Researcher: The target is 3-hydroxylacyl-ACP dehydratase from Bacteroides: MLLDNFYTILSSELSDSTAWIIQIELNPGHPVYQGHFPGHPVVPGVCLLQLIKECVEDIRQQKLQVAQVSSCKFLSAINPIVTPYISVALTFKETGEGILQLQAEGTVKEGIVKENIVKENSVKEYTIEENSVEENTVKNECFIKLKAALTPTV

The starting minibinder is: MPEWVKKLANLLFGPGAPPTEDGDYEDPELSREENIEIFLEELKKDGLDKYLDIYEKFAKFFYYMIPSNQ

Predicted starting complex, target first:
């Protein structure tokens, strides 16, 4: 399958309102990037669509197919080497015929750790307290917005 | 390049793609195999010859995800 070893689900949690929040690590070594694009890896749009569908299938424990894509906006390119961590927010509801109406948003999940600059005796430009490394900046840029209908696979 | 071809390419590749309209990623009067053939021909005309293998895989995968004539 095209998406073998494409990503790993790190966590899957239902938010207190109605959305599932899925934390994902992309695999920058996936063979798809050899062709898309040599020397400049970009996550393909079709792979994001399949990833989102697979996240819904995992939550529902049900095989699904995409019946319709009502709206899909790709807002920025994802280089999986630079930003391998993404977050997917999923809202879906079942209509009376087994059809799931899905809204999904993907965001880049960056924890920017400020670079530790060696203090310096010889090279000192700036210092960071040791225990503040992990949370000073979180960059949540939305890179995809999707509205689709999913149905059970026949 | 036909409009449906442009929209299919945008769905397959991502960023900068316009919003997808319902039913715009294929010619309904042609089989999926014929649509793929035309898609690849248009990419060739646009000078994307070295990417045709990966683009064919993407288009086949996309049509697998979205059932024909549903």
């Amino acid at each position: 399958m095209l998406l073998d070893n494409f990503y790993t689900i790190l966590s899957s949690e239902l938010s207190d309102s109605t959305a599932w929040i899925i934390q994902i690590e992309l695999n920058p070594g996936h063979p798809v990037y050899q062709g898309h694009f040599p020397g400049h890896p970009v996550v393909p749009g079709v792979c994001l669509l399949q990833l989102i569908k697979e996240c819904v299938e995992d939550i529902r424990q049900q095989k699904l197919q995409v019946a319709q894509v009502s709206s899909c906006k790709f807002l920025s390119a994802i280089n999986p080497i630079v930003t391998p961590y993404i977050s997917v927010a999923l809202t879906f509801k079942e209509t009376g015929e087994g059809i799931l109406q899905l809204q999904a948003e993907g965001t880049v999940k960056e924890g920017i750790v400020k670079e530790n600059i060696v203090k310096e005796n010889s090279v000192k430009e700036y210092t960071i307290e040791e225990n503040s490394v992990e949370e000073n900046t979180v960059k949540n840029e939305c890179f995809i917005k999707l509205k689709a209908a999913l149905t059970p696979t026949v | 390049m036909p409009e449906w071809v442009k929209k299919l390419a945008n769905l397959l590749f991502g960023p900068g793609a316009p919003p997808t309209e319902d039913g715009d990623y294929e010619d309904p009067e042609l089989s999926r195999e014929e649509n793929i053939e035309i898609f690849l021909e248009e990419l060739k005309k646009d000078g994307l010859d070295k990417y045709l293998d990966i683009y064919e895989k993407f288009a086949k995968f996309f049509y697998y995800m979205i059932p024909s004539n549903q």

Modeller: All the structures and binding outcomes here are computed predictions, not measurements.

Researcher: What does the binder replacement T20H do to target engagement?

Modeller: It is predicted to weaken it. Thr20, in a binder loop, only grazes the target's Ser71 and Cys72, yet with histidine there is no reliable bound pose. Such light contacts don't explain the loss. The starting design remains the incumbent.

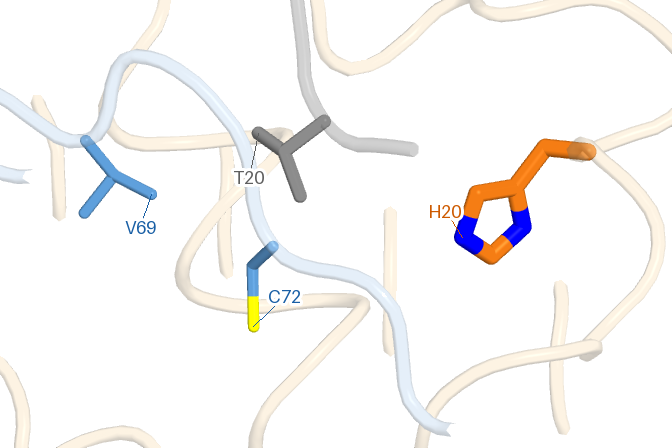
T20H laid onto the earlier pose, with the old side chain gray, the new one orange, and target Val69 and Cys72 blue. Only one of the repeated predictions is pictured each time, with dashes for its possible hydrogen bonds; the description keeps to bonds found in a majority of the models.

Researcher: Say we put F13L+Y51F into the binder. Gain, loss, or no real change?

Modeller: A predicted loss, so neither is kept. Phe13 in helix 1 skims target His36 and Val43 through Gly45, while Tyr51 in helix 3 rests against target Phe37. The variant cannot be placed with confidence, and either replacement could be responsible.

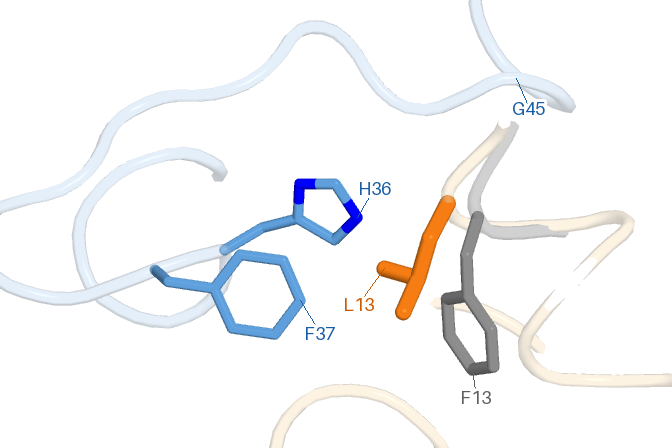
F13L near target His36, Phe37 and Gly45.

Researcher: Does the F58D variant retain less affinity than the incumbent?

Modeller: Yes, it is expected to retain less. Phe58 in helix 3 nestles among target Leu2, Val32, His36, Pro44 and Val46. Aspartate gives no convincing pose, probably because burying a charge in this largely nonpolar patch is costly.

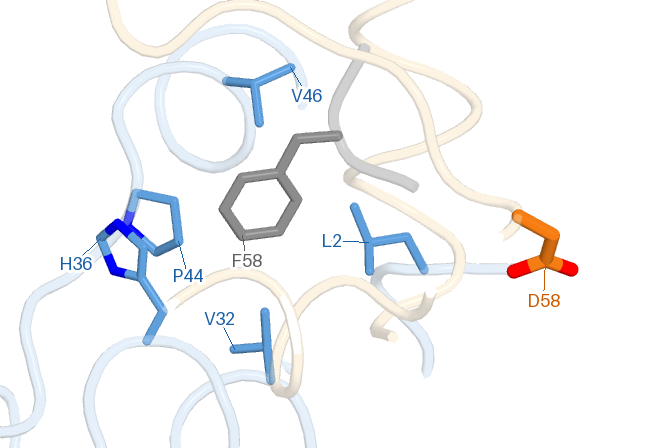
F58D laid onto the earlier pose, among target Leu2, Val32, His36, Pro44 and Val46.

Researcher: If the L12Y variant were built, would it beat the incumbent?

Modeller: Probably not; it is predicted to fall short. Leu12 in helix 1 makes backbone hydrogen bonds with target Gly45 and Val46 and leans on Val46. With tyrosine the placement is uncertain. Its larger ring may keep the backbones from meeting.

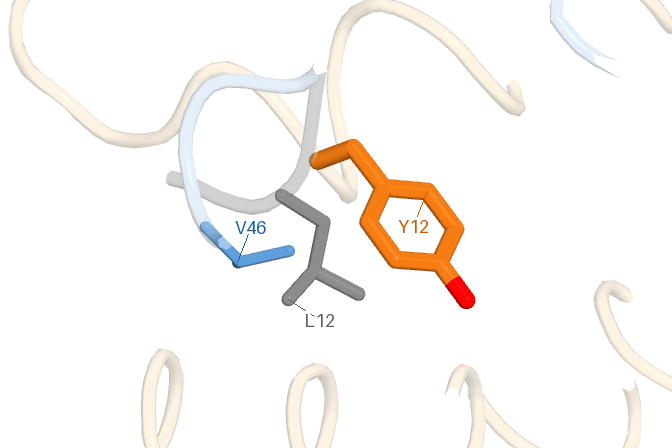
L12Y beside target Val46.

Researcher: Rate Y51M as positive, negative, or null for affinity.

Modeller: Negative, by the prediction. Methionine removes the binder ring that lies against target Phe37, and no dependable pose emerges. A flexible chain may be a poor substitute for tyrosine's flat, rigid surface.

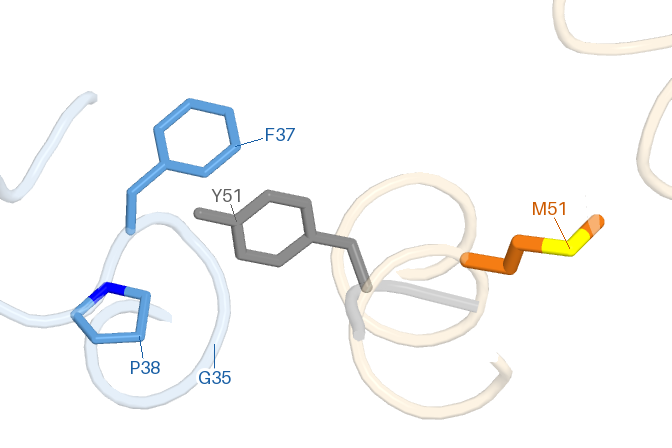
Y51M laid onto the earlier pose, near target Gly35, Phe37 and Pro38.

Researcher: Sort Y51L into a bin: stronger binder, weaker binder, or no change.

Modeller: Weaker binder, as modelled. Leucine also leaves the pose unresolved, so being hydrophobic seems insufficient beside target Phe37. The binder keeps Tyr51.

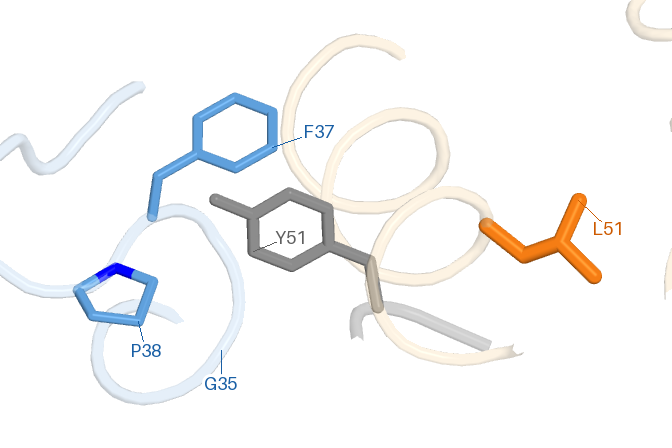
Y51L laid onto the earlier pose, near target Gly35, Phe37 and Pro38.

Researcher: Predict the consequence of F13S+P67G for engagement.

Modeller: Much stronger predicted engagement, making this the new incumbent. Where Phe13 only brushed the surface, Ser13 hydrogen-bonds to target His36 and makes a backbone bond with Gly45. Near the binder's end, Gly67 keeps just a trace of proline's contact with target Gln65. Elsewhere, binder Pro15 meets target Val42, binder Thr20 bonds to the backbone of target Cys72, and binder Tyr25 reaches target Val69. A small residue at position 13 may let the following loop settle closer, but neither replacement is tested alone.

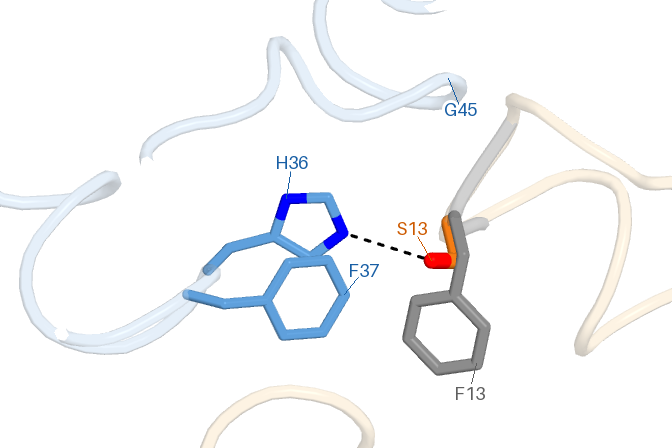
F13S near target His36, Phe37 and Gly45.

Researcher: Suppose we add T20E+F58S. Gain, loss, or no real change?

Modeller: A large predicted loss, with no trustworthy pose. In the incumbent, Thr20 bonds to the backbone of target Cys72, and Phe58 covers the target patch around Pro44 and Val46. Glutamate may disturb the former and small, polar serine may leave the latter unfilled, but their effects can't be separated.

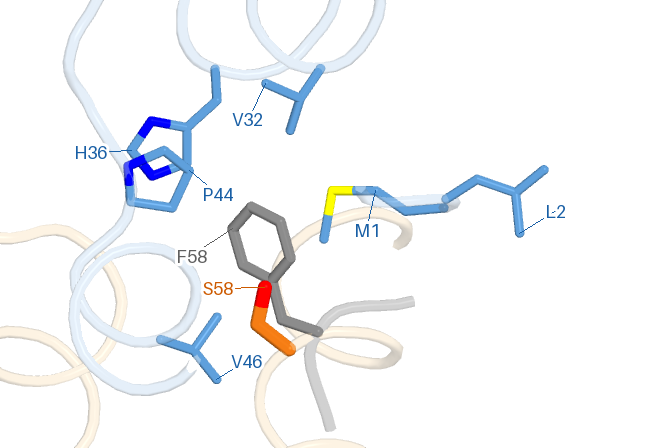
F58S among target residues including Leu2, Val32, His36, Pro44 and Val46.

Researcher: Does G16P+D22N+F58L+Y64D retain less affinity than the incumbent?

Modeller: No, it is predicted to hold more, and all four carry forward. In the loop, Gly16 hardly reached target Phe74, whereas Pro16 lies against Leu75 and Ser76. Asn22 trades aspartate's contact with target Ser70 for a light touch on Gln68 and Val69. In helix 3, Leu58 keeps target Pro44 and Val46 but gives up the ring's other partners, and Asp64 loses tyrosine's contact with target Met1.

Binder Ala17 gains a backbone bond with target Phe74. Binder Ile54 and Ser13 now rest on target His36, though Ser13 loses its hydrogen bond there, and binder Pro15 leaves target Val42 and Ser76. Proline may stiffen the loop in a shape that pairs with the target strand, but the credit belongs to the set.

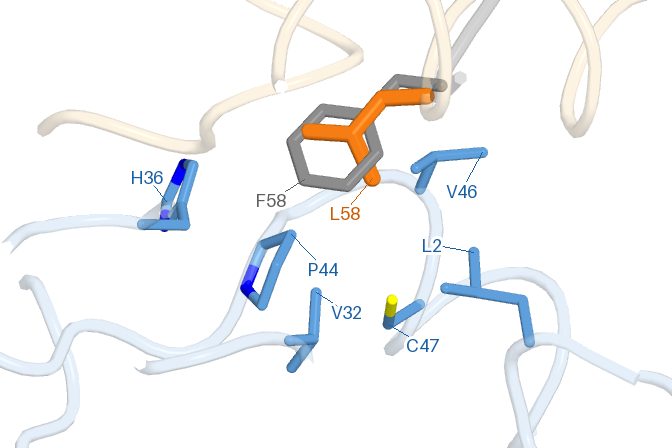
F58L among target residues including Val32, His36, Pro44 and Val46.

Researcher: Assuming A17R+E21A+F62N+I66V were built, would it beat the incumbent?

Modeller: Probably not; it is predicted to fall far short, without a credible pose. In the incumbent's loop, Ala17 bonds to target Phe74 and Glu21 skims target Ser70. In helix 3, Phe62 covers target Val46 and Ile66 meets target Val66. Polar asparagine facing a valine is one plausible cause among several.

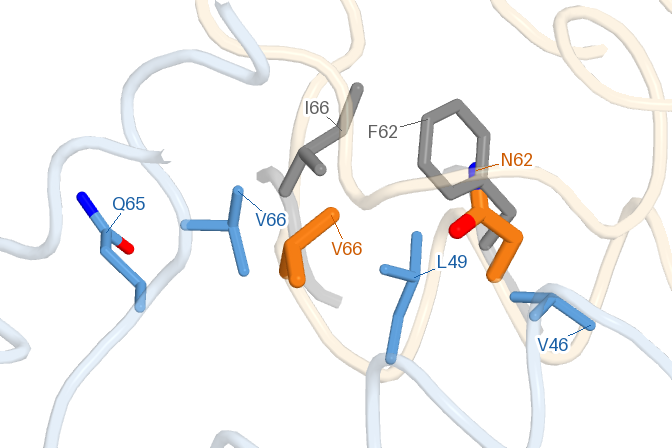
I66V and F62N laid onto the earlier pose, near target Val46, Leu49, Gln65 and Val66.

Researcher: Is L12F+G14A+P15N+L58I positive, negative, or null for affinity?

Modeller: Strongly negative in the prediction, and the placement is unreliable. Binder Leu12 and Leu58 both press on target Val46, while Gly14 and Pro15 in the loop lightly touch target Phe74. As with tyrosine, a ring at position 12 may crowd the backbone bond to target Gly45, though altered loop geometry or branching at 58 could also matter.

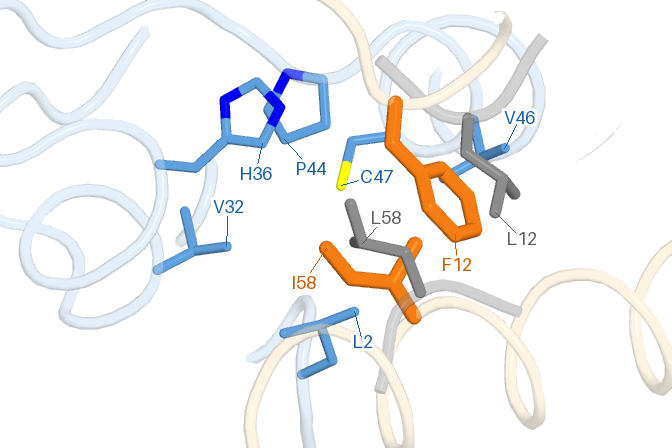
L58I and L12F near target residues including His36, Pro44 and Val46.

Researcher: Where does N10Q+L12D+Y51F+F62Y belong: stronger, weaker, or unchanged?

Modeller: Far weaker, as computed, with no clear bound arrangement. Binder Asn10 in helix 1 only grazes target Phe74, but Leu12 and Phe62 cover target Val46, and binder Tyr51 meets target Phe37. Bringing a charge and a hydroxyl toward that valine probably hurts, although no single replacement can be blamed.

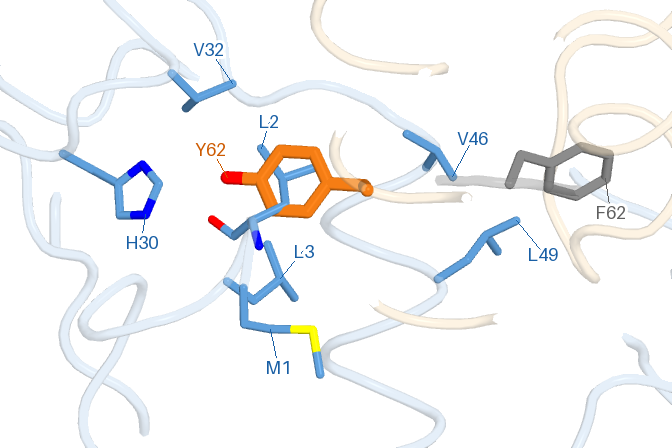
F62Y laid onto the earlier pose, near target residues including Leu2, Val46 and Leu49.

Researcher: What would F61L do to engagement?

Modeller: It is predicted to weaken it greatly. Leu61 in helix 3 keeps phenylalanine's target partners, Leu2, Leu3, Val46 and Gln50. Binder Tyr51, Ile54 and Lys57 even gain contacts with target Pro38, Val32 and Leu2, respectively. However, binder Leu11 loses its backbone bond to target Val46 and its contacts with Leu49 and Cys72. The smaller side chain may let the binder tilt, lifting helix 1.

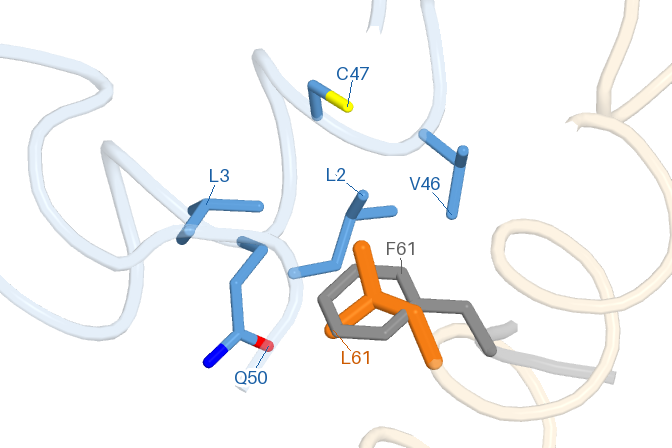
F61L among target Leu2, Leu3, Val46, Cys47 and Gln50.

Researcher: Say we introduce E21Y+N22V. Gain, loss, or no real change?

Modeller: A large computed loss. Tyr21 finds no steady partner where glutamate brushed target Ser70. Val22 sits against target Ser70 and Ser71, replacing asparagine's light contact with Gln68 and Val69. Binder Thr20 loses its backbone bond to target Cys72, while binder Ser13 and Pro16 slip off target His36 and Leu75. The loop seems to fit the strand less well.

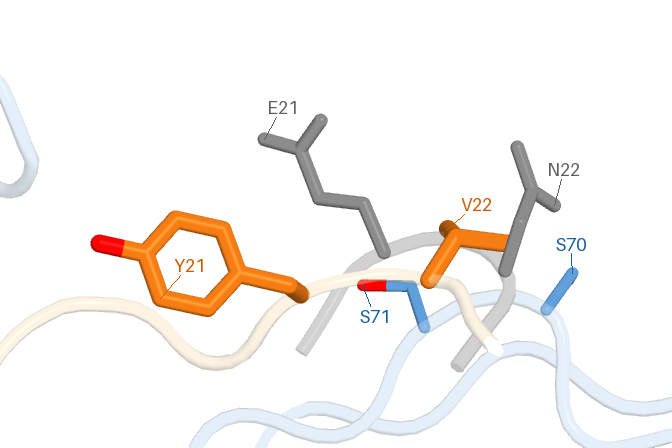
N22V and E21Y beside target Ser70 and Ser71, with the old binder laid onto the new pose.

Researcher: Does the L11I variant retain less affinity than the incumbent?

Modeller: No, it is expected to hold more, and it becomes the incumbent. Ile11 in helix 1 keeps leucine's backbone bond with target Val46 and its contacts with Leu49, Cys72 and Phe74. Binder Phe62 gains target Leu49, while binder Phe61 loses target Leu3. Branching nearer the backbone may suit this nonpolar spot, but the contacts alone don't explain the gain.

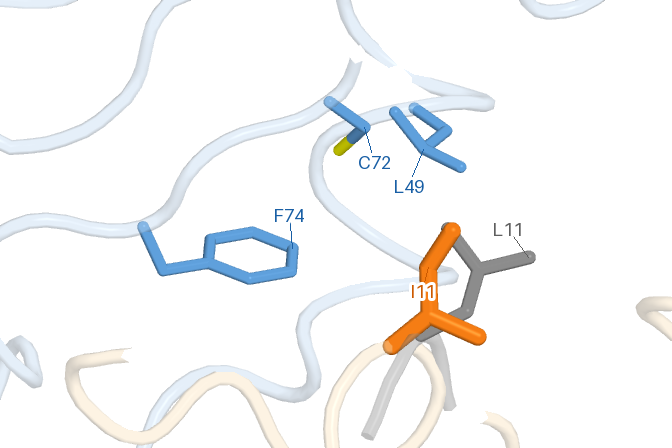
L11I against target Leu49, Cys72 and Phe74.

Researcher: If T20H were built into this incumbent, would it come out ahead?

Modeller: Probably not; predicted binding is weaker. His20 keeps threonine's backbone pairing with target Cys72 and adds further hydrogen bonding and packing there. But binder Glu21 loses target Ser70, and binder Asn22 loses target Gln68 and the backbone bond it has by now with Val69. Accommodating histidine may displace the neighbouring stretch of loop.

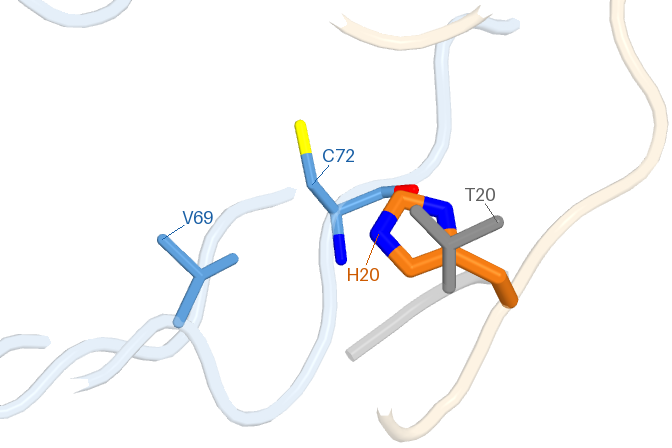
T20H near target Val69 and Cys72.

Researcher: Rate I54F for affinity: positive, negative, or null?

Modeller: Strongly negative, as modelled. Ile54 in helix 3 rests on target Gly35 and His36, and phenylalanine also reaches Val32. Yet binder Leu12 loses its backbone bond to target Val46, and binder Leu58 leaves target Pro44. The ring may act as a wedge, gaining local contact while loosening its neighbours.

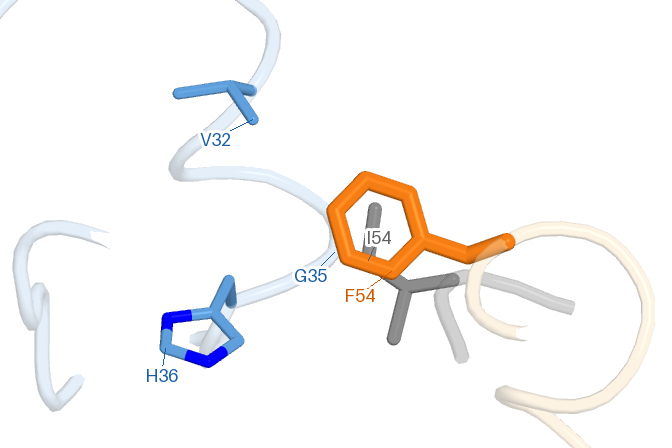
I54F against target Val32, Gly35 and His36.

Researcher: Which design is best overall?

Modeller: The one carrying L11I+F13S+G16P+D22N+F58L+Y64D+P67G, which has a confidently modelled interface and is predicted to bind far better than the start. Its sequence is: MPEWVKKLANILSGPPAPPTENGDYEDPELSREENIEIFLEELKKDGLDKYLDIYEKLAKFFYDMIGSNQ

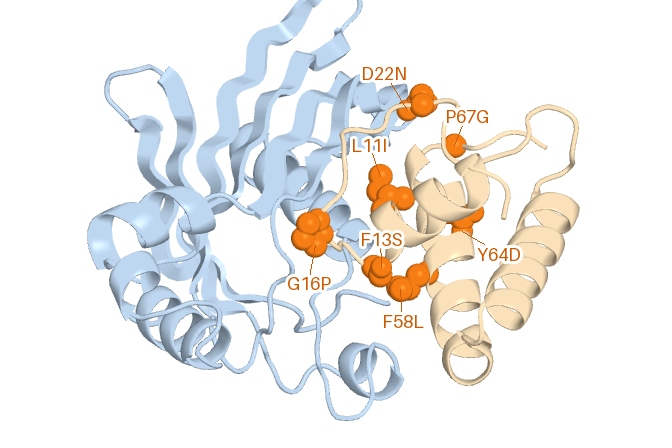
The final complex, with the target pale blue, the binder pale orange, and side chains that differ from the start as orange spheres.

Researcher: What does this target want from a binder?

Modeller: The predictions favor nonpolar cover around target Val46 and Leu49, supplied by the binder's aliphatic Ile11, Leu12, Leu58 and Met65 and aromatic Phe61 and Phe62. Position 58 also accommodates phenylalanine. At the edges, they favor binder Tyr51 and Tyr55 against target Phe37, binder Ile54 against target Gly35 and His36, and binder Ile66 against target Val66.

They also favor backbone pairing, from binder positions 11 and 12 to target Gly45 and Val46, and from binder Ala17, Thr20 and Asn22 to target Phe74, Cys72 and Val69. A small Ser13 and a rigid Pro16 in the binder appear to suit this arrangement, though each arrives with other replacements.

They disfavor charged or small polar side chains at 58, bulky rings at 12 or 54, histidine at 20, and aliphatic substitutes for the rings at 51 and 61. Extra local contact is predicted to be a poor trade when it costs backbone hydrogen bonds elsewhere.